# Side-chain changes in an antibody Fv directed at a Herbaspirillum monooxygenase

The target was an antibiotic biosynthesis monooxygenase, or possibly one domain of it, from an unclassified Herbaspirillum.

Target sequence: MQKILISYSTRPERADENADLIRDVFDELRKTAPEGLRYMALRAANGQFFHFLQAPEGVEPFAQSEAFASFQWDIRTRLLAPAQRLDVTVVGSYGMTDDDS

The site spanned a helical stretch from Phe68 to Thr77, strand residues including Ile6 and Arg85, and loop residues such as Glu60, Phe62 and Pro82. The binder was an antibody Fv.

Starting design: VH: EVQLQESGPSLVKPSQTLSLTCSVTGDSVTNHFRSWIRKFPGNKLEYMGYISFFGVANYHPSLKSRISITRDTSKNQYYLQLNSVTTEDTATYYCASEGDGVWGAGTTVTVSS VL: DIVLTQSPATLSVTPGDSVSLSCRASQSVGNNLHWYQQKSHESPRLLIKYASTLESGIPSRFSGSGSGTDFTLSINSVETEDFGMYFCQQDFAFPETFGGGTKLEIK

Co-folded model of the target and the binder:
Amino acid sequence: MQKILISYSTRPERADENADLIRDVFDELRKTAPEGLRYMALRAANGQFFHFLQAPEGVEPFAQSEAFASFQWDIRTRLLAPAQRLDVTVVGSYGMTDDDS
Amino acid sequence: EVQLQESGPSLVKPSQTLSLTCSVTGDSVTNHFRSWIRKFPGNKLEYMGYISFFGVANYHPSLKSRISITRDTSKNQYYLQLNSVTTEDTATYYCASEGDGVWGAGTTVTVSS
Amino acid sequence: DIVLTQSPATLSVTPGDSVSLSCRASQSVGNNLHWYQQKSHESPRLLIKYASTLESGIPSRFSGSGSGTDFTLSINSVETEDFGMYFCQQDFAFPETFGGGTKLEIK
Repeated sequence: MQKILISYSTRPERADENADLIRDVFDELRKTAPEGLRYMALRAANGQFFHFLQAPEGVEPFAQSEAFASFQWDIRTRLLAPAQRLDVTVVGSYGMTDDDS
Repeated sequence: EVQLQESGPSLVKPSQTLSLTCSVTGDSVTNHFRSWIRKFPGNKLEYMGYISFFGVANYHPSLKSRISITRDTSKNQYYLQLNSVTTEDTATYYCASEGDGVWGAGTTVTVSS
Repeated sequence: DIVLTQSPATLSVTPGDSVSLSCRASQSVGNNLHWYQQKSHESPRLLIKYASTLESGIPSRFSGSGSGTDFTLSINSVETEDFGMYFCQQDFAFPETFGGGTKLEIK
């Protein structure tokens, strides 16, 4: 399982639109229910967004996602600087993970 | 030190598929948006499309019906496929990284019968 | 598509001259405008990102200014290694587009 944290800040006037596009991704995921994907997207009050996702190694979980392609289409127009991607190791979790899915 | 290197055929016949590989060294292919850009004779540059660190590709609308950009994270490579080529596709093809501004040296592809 | 118009197409100068290269966008691109240098037989080299931020390792004689539709790359006291092609790129709207380039050549 690979674990990835992505962070970026949106232009303030584009933050609501960014959140709406992300919400559409999650609506699609509830219908497609891809195996092995765990994903949380967070919005901070200062316009910063975080995506934490966990997926099987070598799997491209959004390769066929129309909602993700739409979210991504013009993402650079919404950002203040390029997004950062980090591979991460979980140091601890409590009440956040549920492997019973 | 990050390096991108294009590889593939230098000559492709009309109506065939152009396939190119970009090998990434010094960085994971997943760490940046990875793009394909081509320079036509006469020095006009065209951004063809990209694959994001999410693994999702977006394409120039004029190419959308015949282009594919994919990657293989285990080989640290990403790929261009351009179907149904014509002589108008003769160009130097570059792979490039968004954000850090790193480009490959380019590979010249001629489409000729 | 957002069209970037660069002027002049060719700029002939003597080393030591200071020059300005223009890039005009057909619509506002905010600060999502970047400048590249490409010398013969070399990869393009990023000089300026986000209109005015100098890329690490680029000499301080290079600077960028502007926002919206009108952008300028300035070279203070041109050196012999600066001759080559310069082009602007926008990534405000997909598809990204490039200017036609300005050739900086020795007089």

Binder residues carry H: for the heavy chain or L: for the light chain and are numbered sequentially along each; target residues have no prefix. Every structure and binding effect was computed, not measured. Each round was compared with the parent, the best design up to that point.

## Round 1: isoleucine in place of L:Glu96

In the starting design, this CDR-L3 glutamate formed a salt bridge with Arg76 of the target. The change was predicted to leave binding about the same, and it was not kept. Isoleucine packed against Arg76, suggesting that nonpolar contact with the long arginine side chain could substitute for the charge pair.

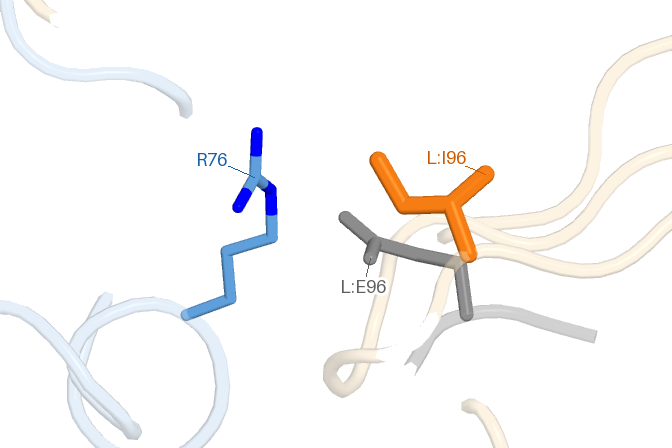
Isoleucine in place of L:Glu96 beside Arg76, with the old side chain in gray, the new one in orange and target residues in blue. Throughout, dashed lines are the polar contacts of just the one model drawn; the text goes by what most predictions agree on, which may be fewer bonds.

## Round 2: serine in place of H:Tyr50

This CDR-H2 tyrosine lay against Gln72 and hydrogen-bonded to its backbone. In silico, the variant matched the parent, which was retained. Serine only grazed Arg76, but H:Tyr47 gained a hydrogen bond to that arginine and H:Glu98 packed against it. Light-chain contacts shifted too, and the rearrangement may have offset the missing ring.

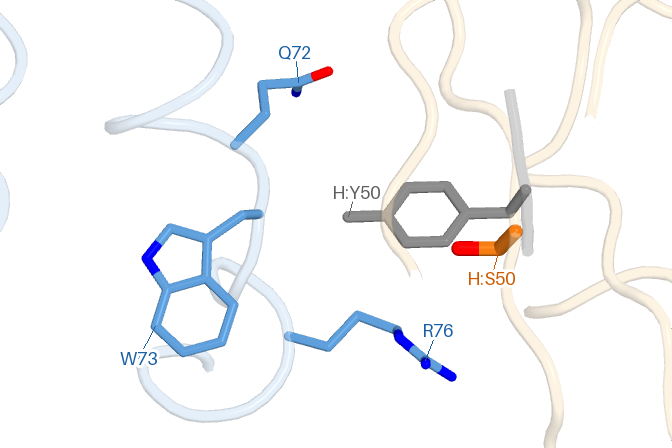
Serine in place of H:Tyr50, shown with Gln72, Trp73 and Arg76.

## Round 3: alanine in place of L:Tyr50

The light-chain tyrosine, in CDR-L2, rested on Pro82. No appreciable effect on affinity was predicted, and the parent stood. Alanine made no stable contact with the target, so the ring's contact with proline probably contributed little.

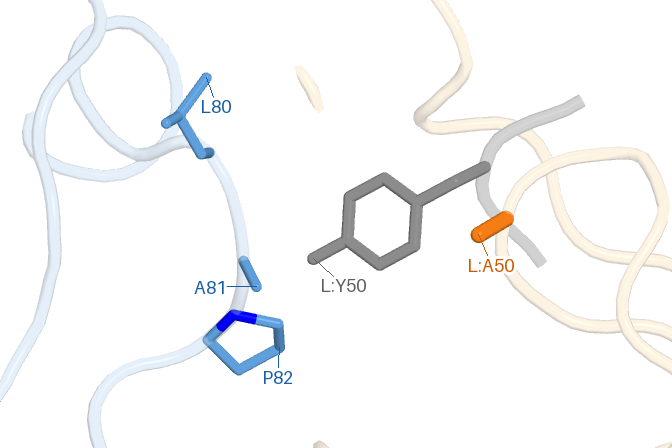
Alanine in place of L:Tyr50, shown with Leu80, Ala81 and Pro82.

## Round 4: alanine in place of H:Tyr50

The parent still had the tyrosine that packed against Gln72 and bonded to its backbone. Predicted binding held level with alanine, which was not adopted. As with serine, H:Tyr47 and H:Glu98 engaged Arg76, while L:Asp91 lost Arg76 and L:Phe92 lost Thr77. H:Asn58 also bonded to the Trp73 backbone. Neighbors again appeared to compensate for a small side chain.

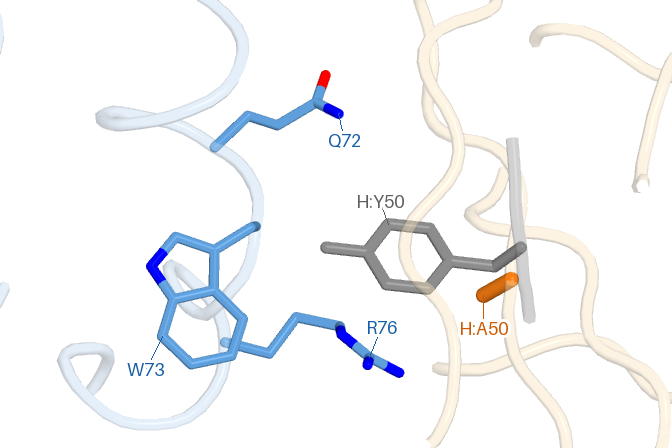
Alanine in place of H:Tyr50, with Gln72, Trp73 and Arg76 nearby.

## Round 5: tyrosine in place of L:Asp91

This CDR-L3 aspartate packed against Arg76. The variant performed like the parent in silico and was set aside. Tyrosine kept the contact, and H:Glu98 and L:Glu96 also packed against the arginine. L:Tyr50 reached Ala81, whereas L:Phe92 lost Thr77, so gains and losses may have balanced.

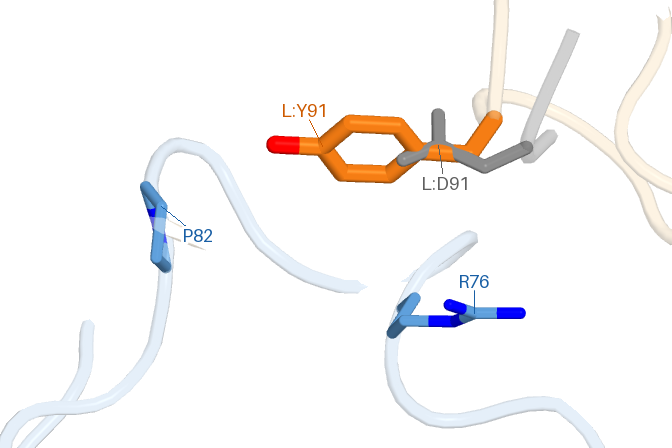
Tyrosine in place of L:Asp91, shown with Arg76 and Pro82.

## Round 6: tryptophan in place of H:Phe54

This CDR-H2 phenylalanine sat among the hydrophobic residues Ile6, Leu53 and Phe68. The change was expected to enhance affinity, and the variant became the parent. Tryptophan retained Ile6 and Phe68, gave up Leu53 and reached His51, Phe62 and Phe71; H:Pro61 also met Trp73. The larger indole ring probably filled this aromatic pocket more completely.

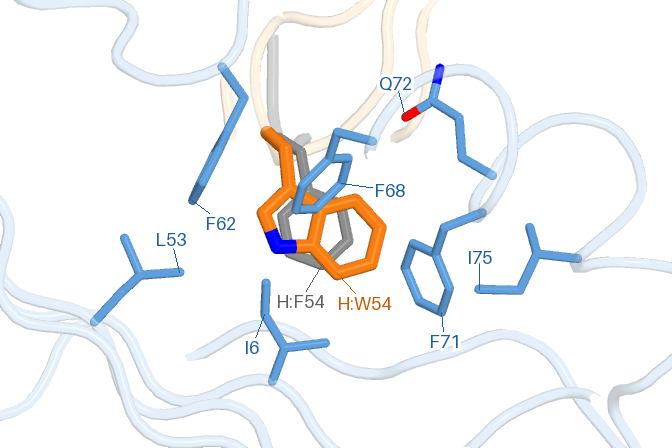
Tryptophan in place of H:Phe54 among Ile6, Leu53, Phe62, Phe68 and Phe71.

## Round 7: arginine in place of H:Ser52

This small CDR-H2 residue hydrogen-bonded to Gln72. Arginine was predicted to impair binding severely and was discarded. The complex could not be modelled reliably, leaving no contacts to interpret. A long, charged side chain may simply not have fitted so close to the target.

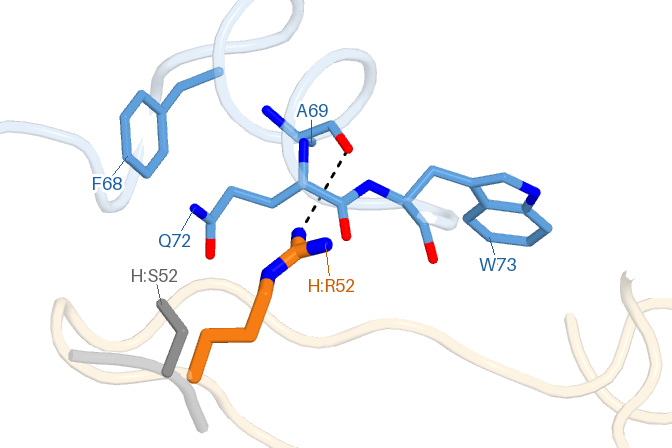
Arginine in place of H:Ser52, shown with Phe68, Ala69, Gln72 and Trp73.

## Round 8: isoleucine in place of H:Val56

In CDR-H2, the valine touched Phe62, Phe68, Ala69 and Gln72, and its backbone hydrogen-bonded to Gln72. The variant underperformed in silico, so valine stayed. Isoleucine preserved these contacts except Ala69, while H:Asn58 traded its bond to Gln72 for one to the Trp73 backbone. The extra carbon may have nudged the loop out of a close fit.

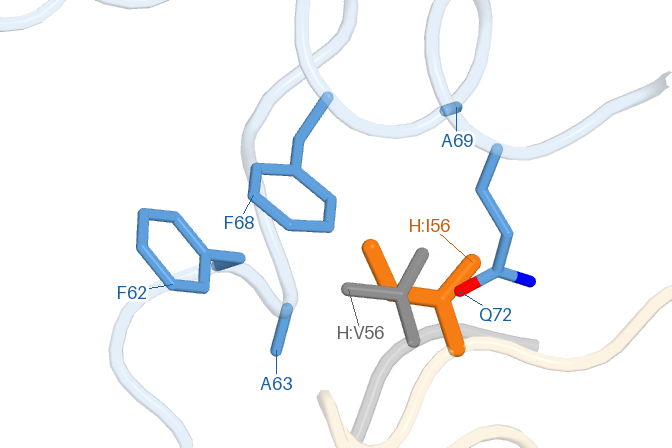
Isoleucine in place of H:Val56, shown with Phe62, Phe68, Ala69 and Gln72.

## Round 9: tryptophan in place of L:Phe92 and glutamine in place of L:Glu96

Within CDR-L3, the phenylalanine brushed Arg11, Arg76 and Thr77, and the glutamate packed and paired with Arg76. Together the changes had little predicted effect, and neither was kept. Tryptophan settled against Arg11 and Thr77, glutamine scarcely reached Arg76, and H:Asn58 bonded to the Ala69 backbone. Opposing effects could have cancelled, but they were not separated.

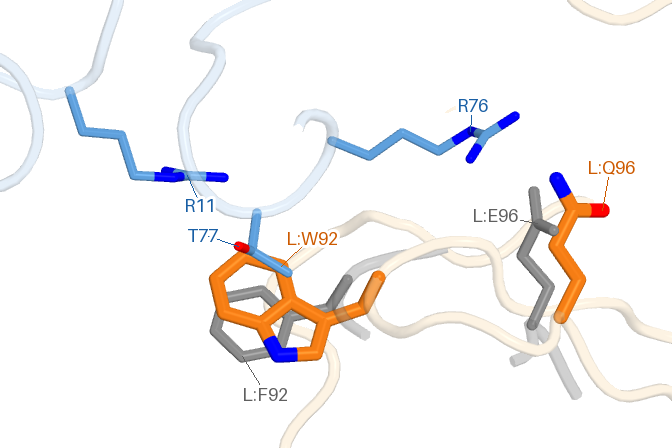
Tryptophan in place of L:Phe92 and glutamine in place of L:Glu96, shown with Arg11, Arg76 and Thr77.

## Round 10: tyrosine in place of H:Phe53

This CDR-H2 ring lay against Ile6, Ala83, Gln84 and Arg85. Adding a hydroxyl was expected to reduce affinity, and the parent was retained. Tyrosine hydrogen-bonded to the Ala83 backbone but lost Gln84, and H:Pro61 left Trp73. The new bond may not have repaid the cost of stripping water from the hydroxyl.

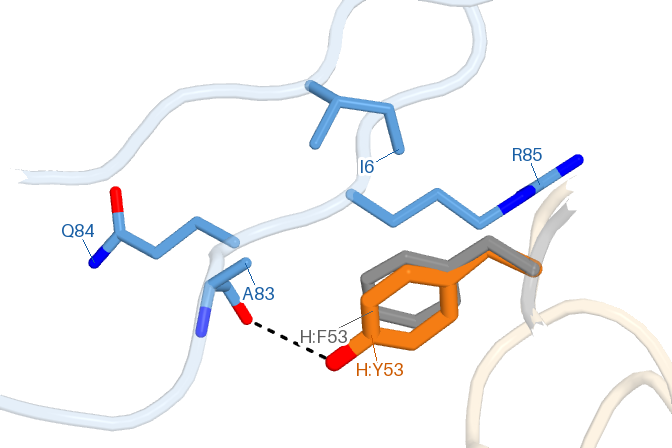
Tyrosine in place of H:Phe53, shown with Ile6, Ala83, Gln84 and Arg85.

## Round 11: tyrosine in place of H:Phe53 and lysine in place of H:Gly99

The phenylalanine contacted Ile6 and Ala83 through Arg85, while the CDR-H3 glycine lightly touched Pro82. This pair underperformed by a wide margin in silico and was dropped. No dependable binding geometry emerged. Tyrosine alone had cost less, which implicated lysine in this combination, perhaps through its bulk, its charge or the loss of glycine's flexibility.

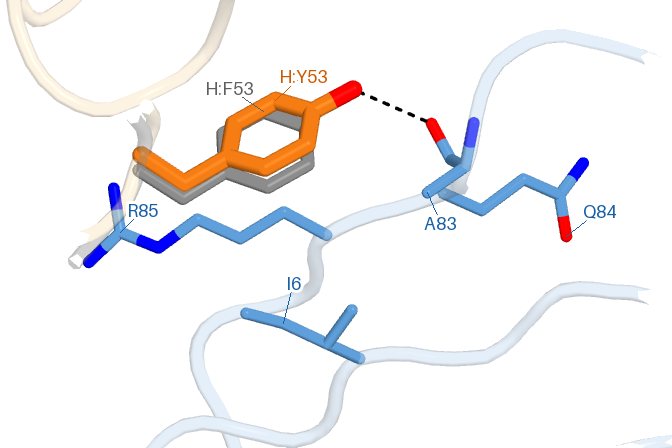
Tyrosine in place of H:Phe53, one of this round's changes, with Ile6, Ala83, Gln84 and Arg85.

## Round 12: aspartate in place of H:Asn31

This CDR-H1 asparagine hydrogen-bonded to Arg85. Expected affinity was essentially unchanged, and asparagine remained. Aspartate formed a salt bridge with Arg85, while H:Pro61 lost Trp73. Charge pairs often gain little over hydrogen bonds when water competes for them, which may have applied here.

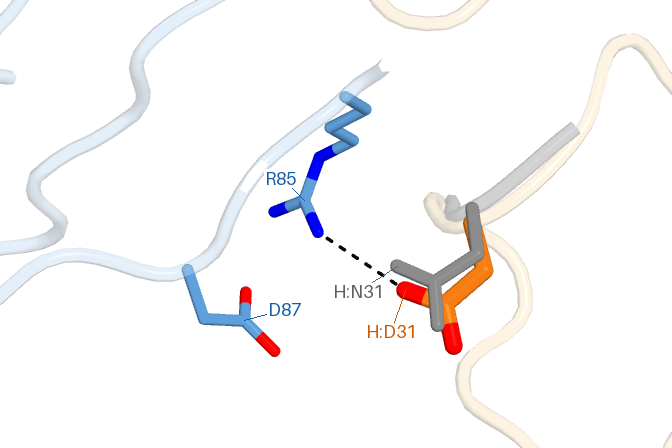
Aspartate in place of H:Asn31, shown with Arg85 and Asp87.

## Round 13: alanine in place of H:Ser52 and asparagine in place of L:Phe94

The serine bonded to Gln72, and the CDR-L3 phenylalanine packed against Trp73. The variant was on a par with the parent in silico and was not pursued. Alanine made only slight contact with Gln72, and H:Tyr50 lost its bond to that residue's backbone. The new asparagine kept the Trp73 packing and, like H:Asn58, bonded to the Trp73 backbone, possibly making up the loss.

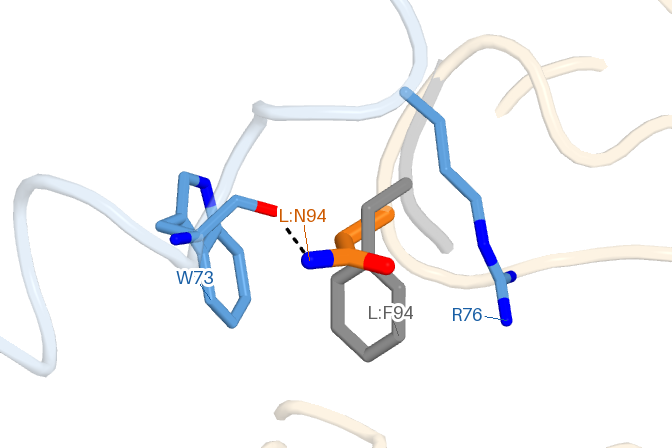
Asparagine in place of L:Phe94, one of this round's changes, with Trp73 and Arg76.

## Round 14: asparagine in place of H:Tyr50

In this parent, the tyrosine packed against Gln72 and Arg76 and bonded to the Gln72 backbone. The change was predicted to impair binding and was rejected. Asparagine made only marginal contact with Arg76; H:Trp54 gained Gln72 and H:Pro61 lost Trp73. The compensation around Arg76 seen with serine and alanine did not appear, though either the side chain or the different parent could have been responsible.

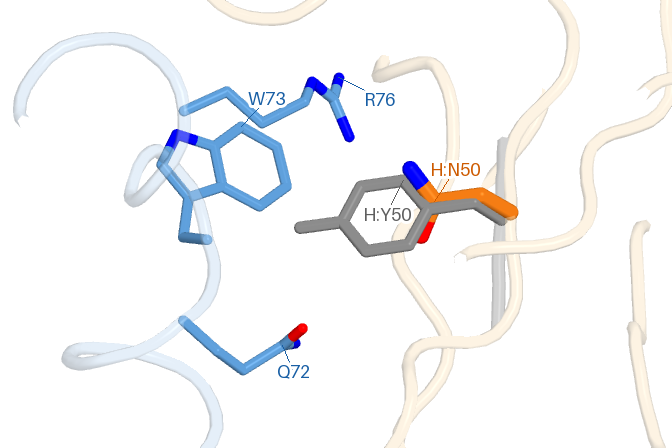
Asparagine in place of H:Tyr50, shown with Gln72, Trp73 and Arg76.

## Round 15: tryptophan in place of H:Thr30

This CDR-H1 threonine hydrogen-bonded to Arg85 through both backbone and side chain. Predicted affinity stayed about level, as the parent stayed in place. Tryptophan kept the backbone bond and lay against Arg85, apparently an even exchange of a polar contact for packing.

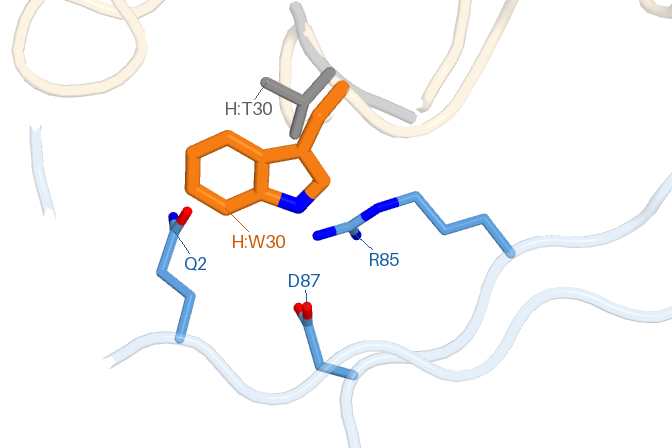
Tryptophan in place of H:Thr30, shown with Gln2, Arg85 and Asp87.

## Round 16: tryptophan in place of L:Glu96

The glutamate packed against Arg76 and formed a salt bridge with it. Tryptophan was predicted to improve binding and was carried forward. It packed against Arg76, whose salt bridges to L:Glu96 and H:Glu98 gave way to one with L:Asp91; H:Tyr50 lost its bond to the Gln72 backbone. Because isoleucine had been neutral in an earlier parent, the gain probably reflected the broad aromatic face, which suits arginine's flat cationic group, more than removal of the acid.

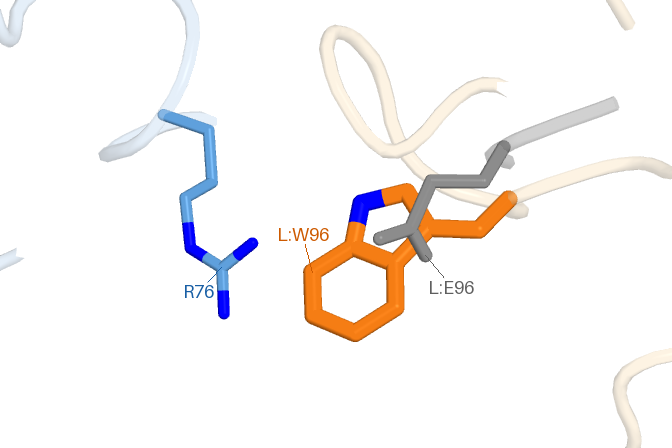
Tryptophan in place of L:Glu96 beside Arg76.

## Round 17: aspartate in place of H:Asn58 and phenylalanine in place of L:Ala93

The CDR-H2 asparagine bonded to Gln72 and packed against Trp73, while the CDR-L3 alanine just reached Thr77. The pair outperformed the parent in silico and replaced it. Aspartate kept the asparagine's contacts, and phenylalanine packed against Thr77. L:Phe92 gained Arg76, and H:Val56 lost Ala69. Fuller packing around Thr77 and a stronger hydrogen-bond acceptor for Gln72 were both plausible causes, but neither change was tested alone.

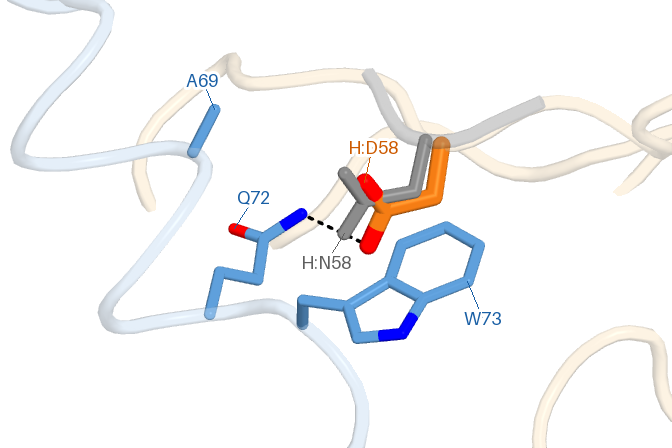
Aspartate in place of H:Asn58, one of this round's changes, with Ala69, Gln72 and Trp73.

## Round 18: threonine in place of H:Val56

The valine contacted Phe62, Phe68 and Gln72, with its backbone bonded to Gln72. Threonine was expected to reduce affinity sharply and was not kept. It still touched both phenylalanines but lost the packing and the hydrogen bond with Gln72. Threonine resembles valine in shape, so its hydroxyl was probably ill suited to these nonpolar surroundings.

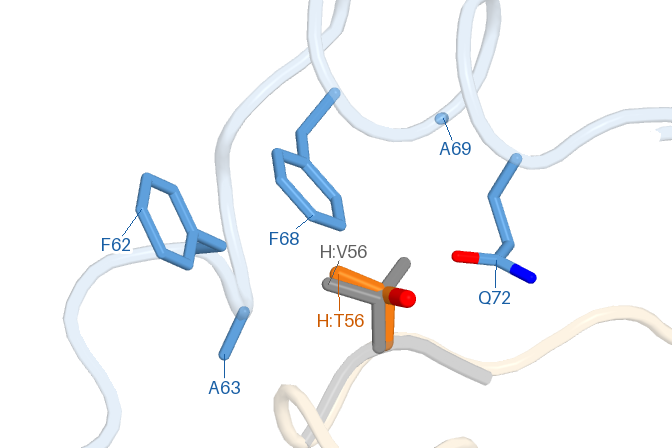
Threonine in place of H:Val56, shown with Phe62, Phe68, Ala69 and Gln72.

## The resulting design and the target's preferences

The best design came from round 17 and carried H:Trp54, H:Asp58, L:Phe93 and L:Trp96. It far outperformed the starting design in silico, and its interface was modelled with confidence.

Final design: VH: EVQLQESGPSLVKPSQTLSLTCSVTGDSVTNHFRSWIRKFPGNKLEYMGYISFWGVADYHPSLKSRISITRDTSKNQYYLQLNSVTTEDTATYYCASEGDGVWGAGTTVTVSS VL: DIVLTQSPATLSVTPGDSVSLSCRASQSVGNNLHWYQQKSHESPRLLIKYASTLESGIPSRFSGSGSGTDFTLSINSVETEDFGMYFCQQDFFFPWTFGGGTKLEIK

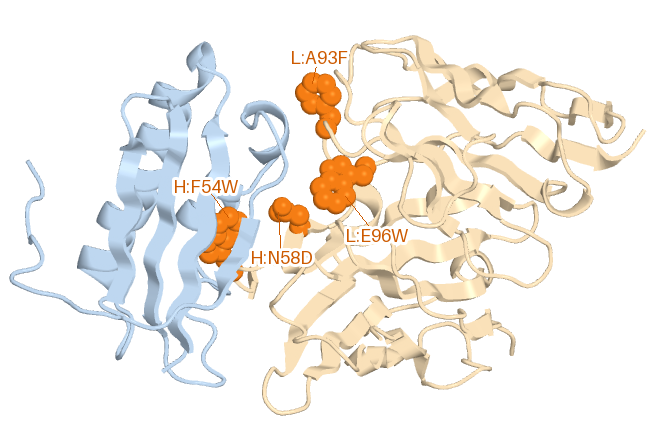
The whole final complex, with the target in pale blue, the binder in pale orange and side chains that differ from the start as orange spheres.

The predictions favored an interface built on CDR-H2: tryptophan at H:54 against Ile6, Phe62, Phe68 and Phe71, phenylalanine at H:53, and compact, nonpolar valine at H:56. Gln72 was held by hydrogen bonds from H:Ser52, H:Asp58 and the H:Val56 backbone. In CDR-L3, they favored tryptophan at L:96 against Arg76, with L:Asp91 supplying the countercharge. Phenylalanine at L:93, against Thr77, was favored jointly with aspartate at H:58.

Changes at H:30 and H:31, facing Arg85, and at L:50 made little predicted difference. The framework salt bridge between H:Arg71 and Glu60 was present in both starting and final designs but was never tested.

The predictions argued against hydroxyl groups at H:53 and H:56, extra bulk at H:56, arginine at H:52, asparagine at H:50 and, at least alongside H:Tyr53, lysine at H:99. Overall, they favored aromatic packing at selected positions, whereas an added hydrogen bond or salt bridge was no guarantee of a gain.